# Designing a minibinder for a TlpA family protein disulfide reductase

The target is a TlpA family protein disulfide reductase from unclassified Alistipes.

Target sequence: MKKIIVITGILLLAFSGVKAQQLINGEKAPELKLSEWISKNQLQSGKPTLIEFFFSRSDLSMKRLPTVDDFARNYGKKLNVVVIGCETKDKIQSVMDGKGYAFAVAVDNEHKTFTAYGAQFVPYGVLLDARGKVLWFGNSSKFGAEELKKTLEWE

Starting binder sequence: SEEEEREEADGEFSLTFDLFESDFRREAREAGLSEEEIEARIRALEARREALRRLYRRLFRAYGKRGGLQLVYRRIQAAMRAVVQQ

The predicted pose of the binder on its target:
């Protein structure tokens, strides 16, 4: 009984602390602690970064990818665009193979970056300025080119 | 359709469940639980997977499209937490 109560208490405290993580607009985003890269890692410092969190078993997440691809194709000179999946490398690779997507692709199968960025649902996006500070985060299903340009103050 | 919404909810549940399990393993190791105890609690969680999926479907139908996704995730997280804290 005493050991069970202590273990339960420890788990409650640890879980509460970790699960309270959310991004804060204007603050530096957590470091990208990724398991590996599938595509060439082309993230350049000094550019804003759009991150899309991806899960292949979500139809909405799959439907989001063409829009993210358009961002990479149209704005890749001025914007880093990366898609991060929480599945195994092989699963993410099988989804991406043959599609010719222009965005960078990374694996977070230990969920460290998903957790640190507060990615509790998909489609979920994060936009960082050139210094790595959070400009926007949230449900990315309605975040199109107009919203992207407005948020980055591109006119 | 109802079937497409159900499949969507099932996909979202699978993400939530996988993230919870991964987070639990990491945090339990950091808290000093043995691998044997961690596995026992994961088995308890997996034994409740189907019941949790049905709960998620009900919550998703009730709140998911009304902008209540955070409420849905908080409720399912609390349920999974109760299972591993036995």

All structures here come from modelling, and every effect on binding is a prediction drawn from those models, not a measurement.

## Y73->F

What happens when the binder's Y73, in helix 3, loses its hydroxyl?

Result: The mutant scores level with the starting design, which remains the incumbent. Neither has a reliably modelled position on the target, so there are no contacts to compare.

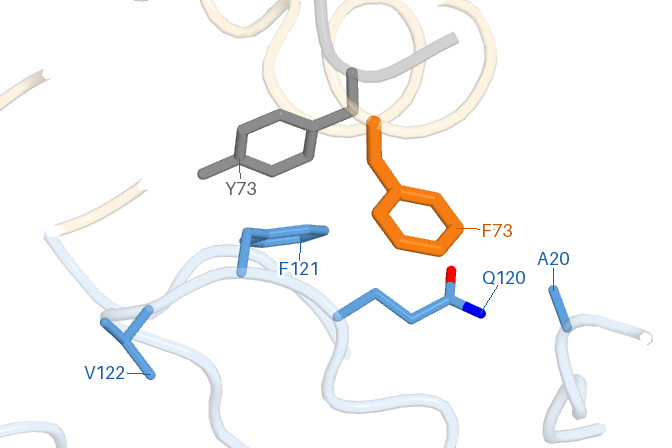
Y73->F near target Q120, F121 and V122, with the old side chain gray, the new one orange and target residues blue. These views use one predicted model apiece and draw its polar contacts as dashes; some don't hold up in repeat predictions, and the text doesn't count them.

## A28->L and R81->Y

How does the binder fare with a larger hydrophobic residue in helix 1 and an aromatic in place of a helix 3 arginine?

Result: Predicted binding is essentially unchanged, and neither mutation is kept. The binder's placement is still uncertain.

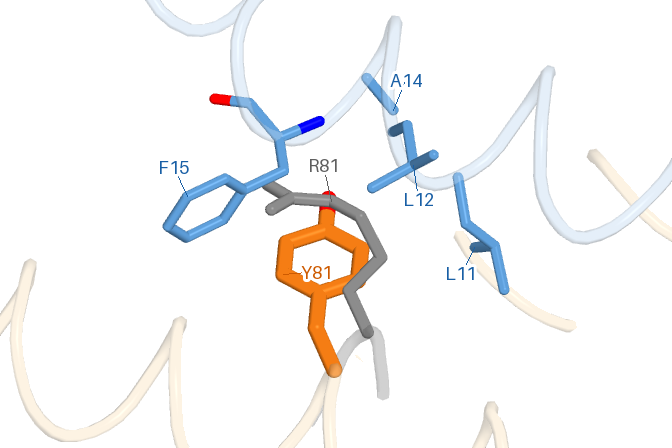
R81->Y with target L11, L12, A14 and F15.

## F20->V and R41->F

What comes of removing an aromatic ring from helix 1 and adding one to helix 2?

Result: This mutant underperforms the incumbent in silico and is dropped. Valine is smaller than phenylalanine and less suited to a helix, but either mutation could be responsible, and there is no trustworthy interface to consult.

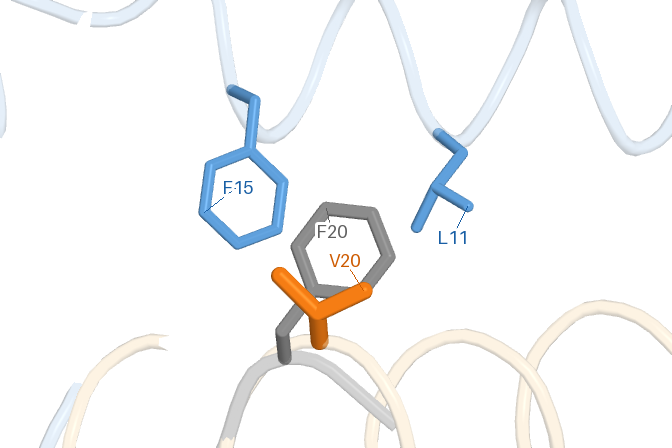
F20->V beside target L11 and F15.

## G11->L

How does leucine compare with the glycine in helix 1?

Result: The mutant is a poorer predicted binder, so G11 stays. Leucine usually suits a helix better than glycine, which suggests its bulk may be the trouble, though neither design docks clearly enough to show this.

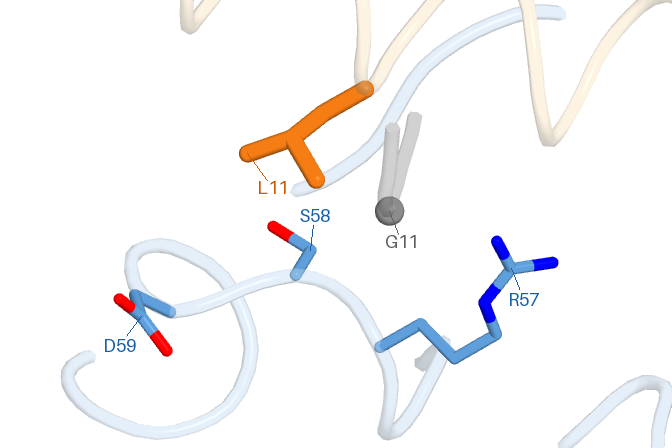
G11->L near target R57, S58 and D59.

## F24->L

Does it matter whether this hydrophobic side chain in helix 1 is aromatic or aliphatic?

Result: The two designs score about the same, and the incumbent keeps F24. With placement unresolved in both, the tie says little about the ring's role.

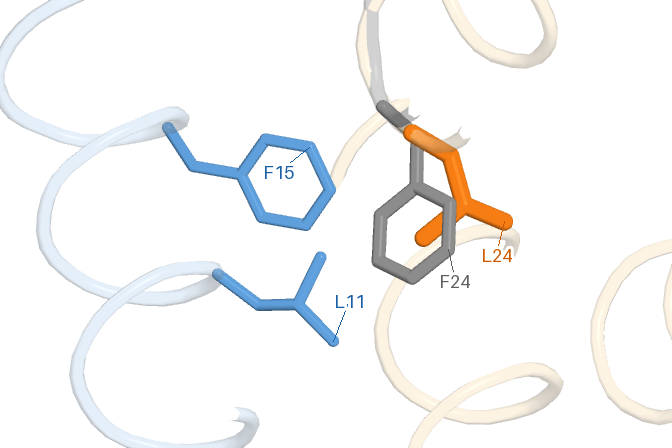
F24->L alongside target L11 and F15.

## L15->R

What does a positive charge do in place of this helix 1 leucine?

Result: The mutant is expected to be a weaker binder and is set aside. Arginine is costly to shield from water, a possible explanation that cannot be checked without a dependable model of the complex.

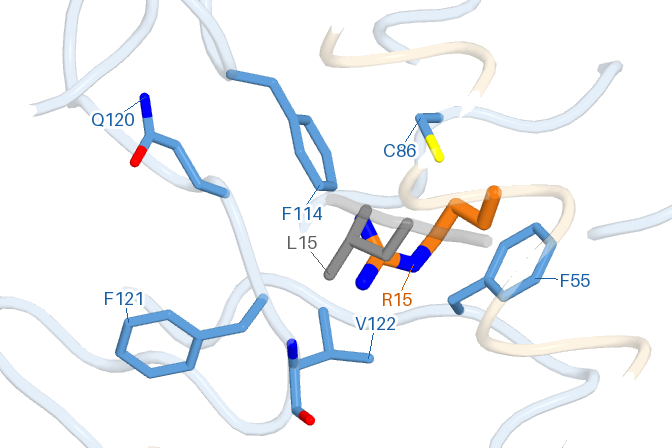
L15->R among target F55, F114, F121 and V122.

## Q85->F

How does the design respond to an aromatic residue near the end of helix 3?

Result: It performs much like the incumbent in silico, and Q85 is retained. The extra hydrophobic surface does not settle the binder into a definite position.

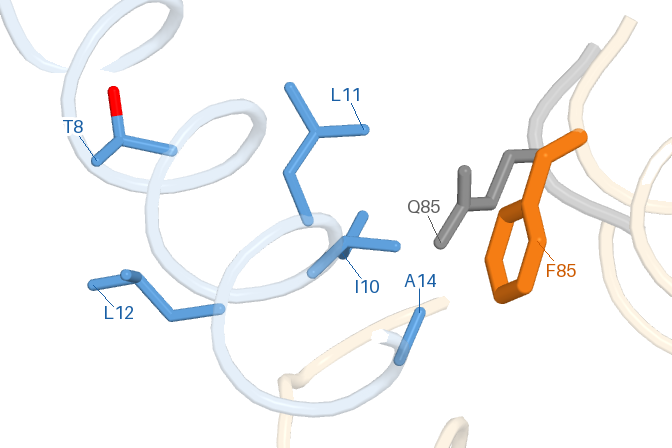
Q85->F with target T8, L11, L12 and A14.

## F24->Y and L33->V

What follows from adding a hydroxyl in helix 1 and shortening a loop leucine?

Result: The mutant scores below the incumbent, and both mutations are discarded. The docking remains ambiguous, and the effect of the more polar ring cannot be separated from that of the smaller loop residue.

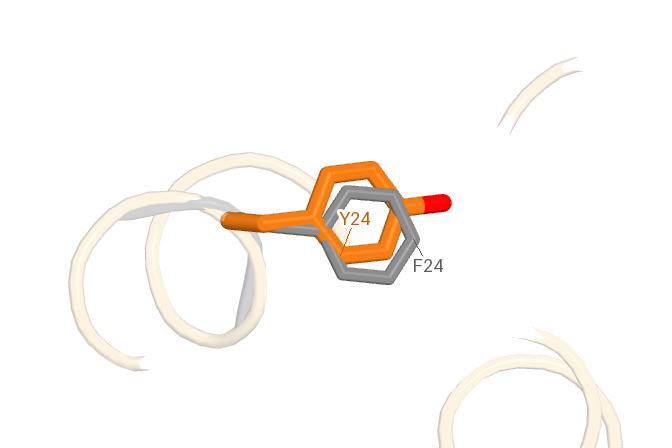
F24->Y with the old binder laid onto the new pose and no target residue close enough to draw.

## L15->E

What about a negative charge at position 15 of helix 1?

Result: Glutamate gives a poorer predicted binder than leucine, so L15 stays. There are again no reliable contacts to read. Since both charges lose ground here, the position probably prefers a hydrophobic side chain.

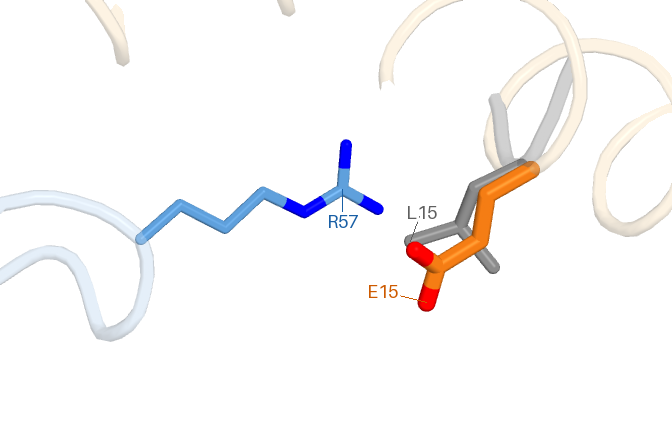
L15->E near target R57, with the old binder laid onto the new pose.

## E12->Q

What happens when a helix 1 glutamate becomes its neutral amide?

Result: The mutant outperforms the starting design by a wide margin in silico and becomes the incumbent. For the first time, the binder has a well-defined place on the target. Its Q12 hydrogen-bonds to target S58 and to the backbone of V122, and also rests against V122.

Glutamine has nearly the shape of glutamate, but it carries no charge and can donate hydrogen bonds as well as accept them. That plausibly suits a spot where backbone groups need a partner and a neighbouring valine offers a charge little compensation.

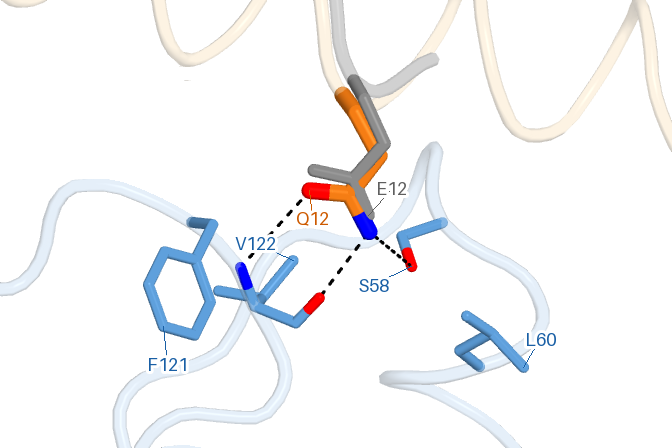
E12->Q with target S58, L60, F121 and V122.

## E8->T

How does a short hydroxyl side chain compare with the glutamate one helical turn before Q12?

Result: The mutant scores far below the incumbent, and E8 is kept. The binder's E8 lies against target S58 and L60, hydrogen-bonding to S58 and to the backbone of D59 and L60. T8 touches D59 and L60 but makes none of those bonds.

Target D59 and L60 sit at the start of a helix, where exposed backbone NH groups typically welcome a carboxylate. Threonine probably lacks both the reach and the charge for this job.

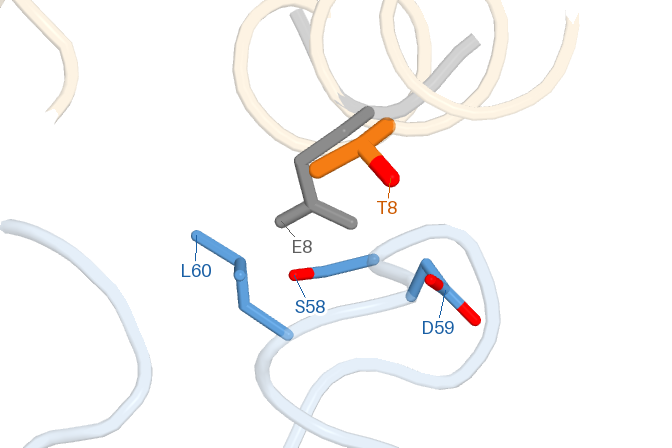
E8->T beside target S58, D59 and L60.

## L19->I and Q85->T

What is the effect of placing β-branched residues in helices 1 and 3?

Result: The mutant is expected to be a stronger binder, and both mutations pass into the new incumbent. I19 contacts target H111 and F114, just as L19 does. T85 keeps the contact that Q85 makes with target L12 and adds L11, while binder S22 loses its hydrogen bond to the backbone of target E110.

Threonine's methyl group may suit those leucines, or isoleucine may fit its site more snugly. The mutations arrive together, so neither can take the credit.

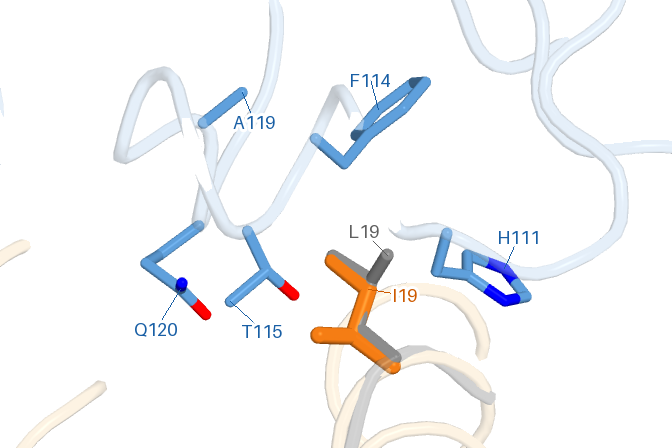
L19->I near target H111, F114 and T115.

## Q12->I

What does a hydrophobic side chain do at position 12 of helix 1?

Result: This is a much poorer predicted binder, and the incumbent stands. Q12 touches target V122 and hydrogen-bonds to its backbone, whereas with I12 the binder no longer has a reliable placement at all. Isoleucine might seem a natural neighbour for valine, but its side chain cannot hydrogen-bond, which appears to matter more.

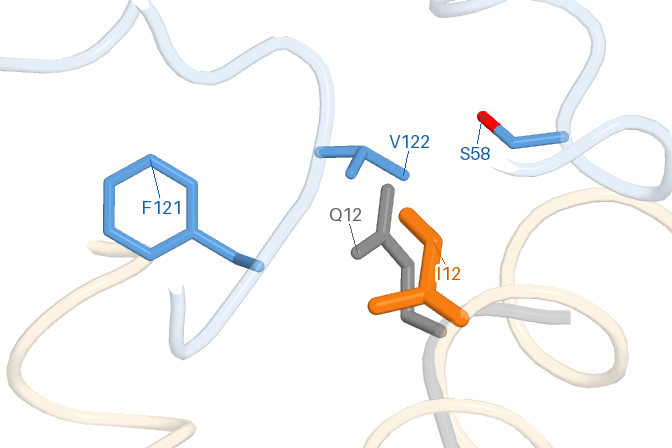
Q12->I with target S58, F121 and V122.

## Q12->N and E27->N

How does the binder fare with asparagine at both of these helix 1 positions?

Result: The mutant underperforms in silico and is not carried forward. N12 keeps the hydrogen bond to the backbone of target V122, but leans on F121 instead of V122. N27 gives up the contact that E27 makes with target F15 and only grazes A14.

Elsewhere, binder A31 and T85 gain contacts with target A14 and F15, respectively, while binder E8 loses its hold on target S58 and the D59 backbone. The shorter amide at 12 may pull E8 out of position, although the mutation at 27 could also contribute.

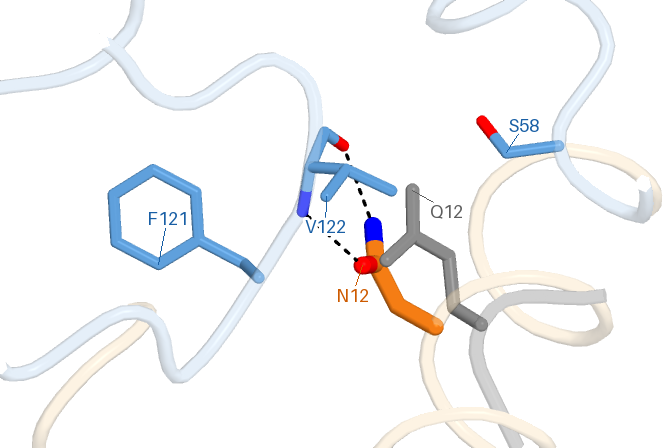
Q12->N with target S58, F121 and V122.

## F24->N

What happens when the aromatic ring at 24 in helix 1 gives way to a small polar group?

Result: The mutant scores on a par with the incumbent, which keeps F24. That ring lies against target L11 and F15, while N24 has no consistent partner on the target. Binder L33 and R41 also lose touch with target L11, and binder E37 with target I7.

The lost contacts do not explain a tie. They hint that packing against this hydrophobic target helix contributes less than its appearance suggests.

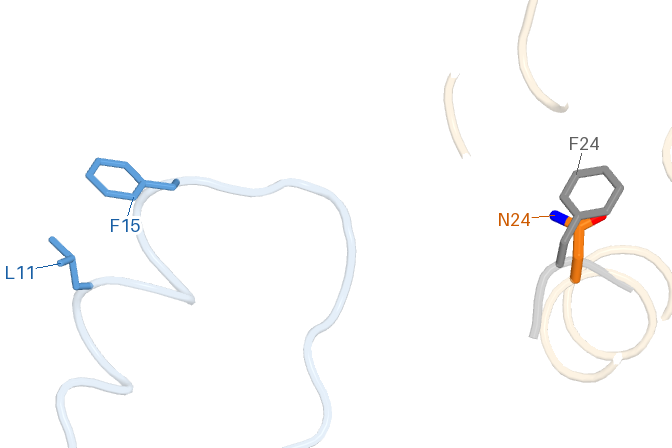
F24->N alongside target L11 and F15.

## E8->L

How does leucine compare with glutamate at position 8 of helix 1?

Result: The mutant is expected to be a far weaker binder, so E8 stays. L8 still touches target L60, but the hydrogen bonds to S58 and the D59 and L60 backbone vanish, and the binder shifts. Its Q12 moves from target V122 to F121, losing the backbone bond, and its S14 no longer bonds to target R57.

Threonine and leucine both keep contact with L60 and both fare badly, so the carboxylate's hydrogen bonds are probably what holds this end in place.

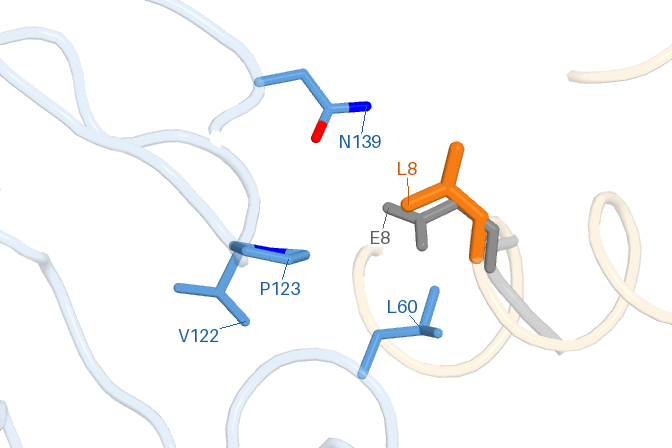
E8->L near target L60, V122, P123 and N139, with the old binder laid onto the new pose.

## Q70->R

What does a longer, positively charged side chain do at this helix 3 position?

Result: The mutant scores above the incumbent and replaces it. Q70 makes no lasting contact with the target. R70 hydrogen-bonds to target Q120, Y124 and the backbone of G118, and lies against F121, while binder I19 loses its contact with target F114.

Arginine's reach and hydrogen-bond donors suit these polar groups. The gain probably comes from engaging a patch that glutamine leaves unused.

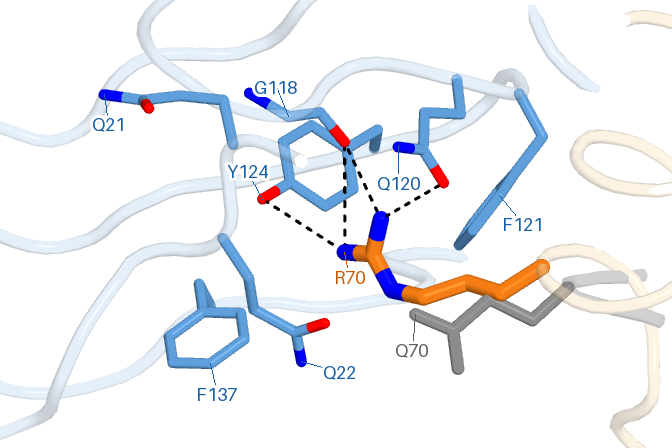
Q70->R with target G118, Q120, F121 and Y124.

## R70->S and Y73->F

What comes of shrinking residue 70 to serine while removing the hydroxyl from its helix 3 neighbour?

Result: The mutant is predicted to bind about as well as the incumbent, which keeps R70 and Y73. Of arginine's partners, S70 retains only target Q120, through a hydrogen bond, and F73 rests on Q120 as Y73 does. The binder shifts, with its S22 meeting target E110 and its A31 and L33 meeting target G9. Binder E27 leaves target F15, and binder L33 and R41 leave target L11.

Arginine's full network therefore seems dispensable in this setting. The bond to Q120 may suffice, or F73 and the new placement may compensate.

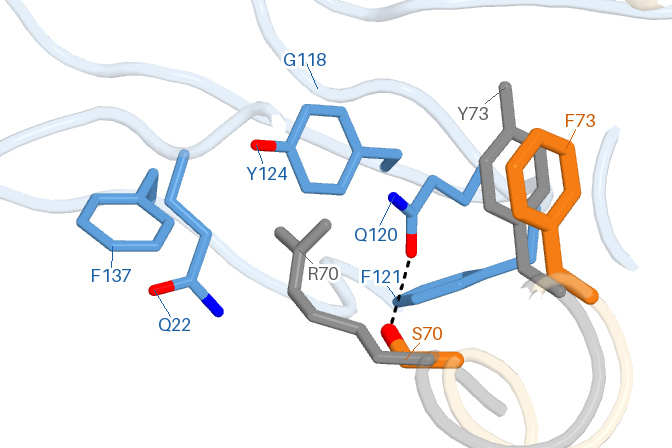
R70->S and Y73->F near target G118, Q120, F121 and Y124.

## The final design

The best design carries E12->Q, L19->I, Q70->R and Q85->T. It is a far better predicted binder than the starting design, and its interface is modelled with confidence.

Final binder sequence: SEEEEREEADGQFSLTFDIFESDFRREAREAGLSEEEIEARIRALEARREALRRLYRRLFRAYGKRGGLRLVYRRIQAAMRAVVTQ

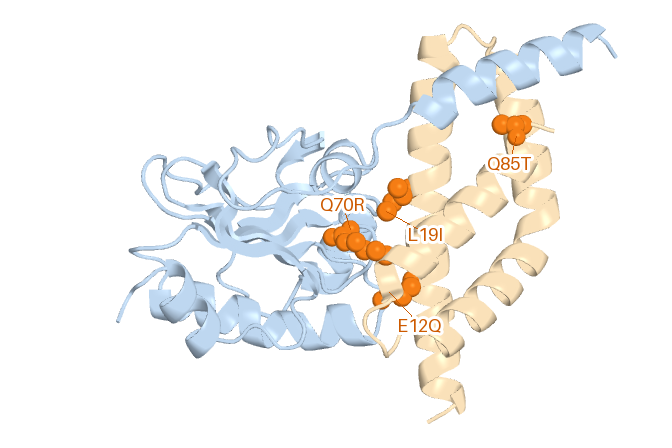
The final complex, with the target pale blue, the binder pale orange and side chains that differ from the start as orange spheres.

## What does this target want from a binder?

The predictions most clearly favor two polar residues on helix 1 that engage the target's backbone. Position 8 calls for glutamate, bonding to target S58, D59 and L60, with threonine and leucine far behind. Position 12 calls for glutamine, whose neutral amide meets the backbone of target V122. Glutamate and isoleucine are strongly disfavored there, and asparagine underperforms in the one combination tried.

Next to these, the predictions favor keeping leucine at 15. In the final model it sits among target F55, F114, F121 and V122, a hydrophobic setting that could explain why both charges score poorly. At 11, glycine is preferred to leucine.

On helix 3, the models favor a side chain at 70 that hydrogen-bonds to target Q120. Arginine improves on glutamine, and serine paired with F73 does about as well. I19, against target H111, and T85, by target T8 and L12, are supported only as a pair.

Binder F24, E27, L33, R41 and R81 cover the target's hydrophobic helix around L11 and F15, but at least some of this packing can be lost with little predicted cost. The substitutions to avoid above all are those that trade the hydrogen bonds at 8 and 12 for hydrophobic contact.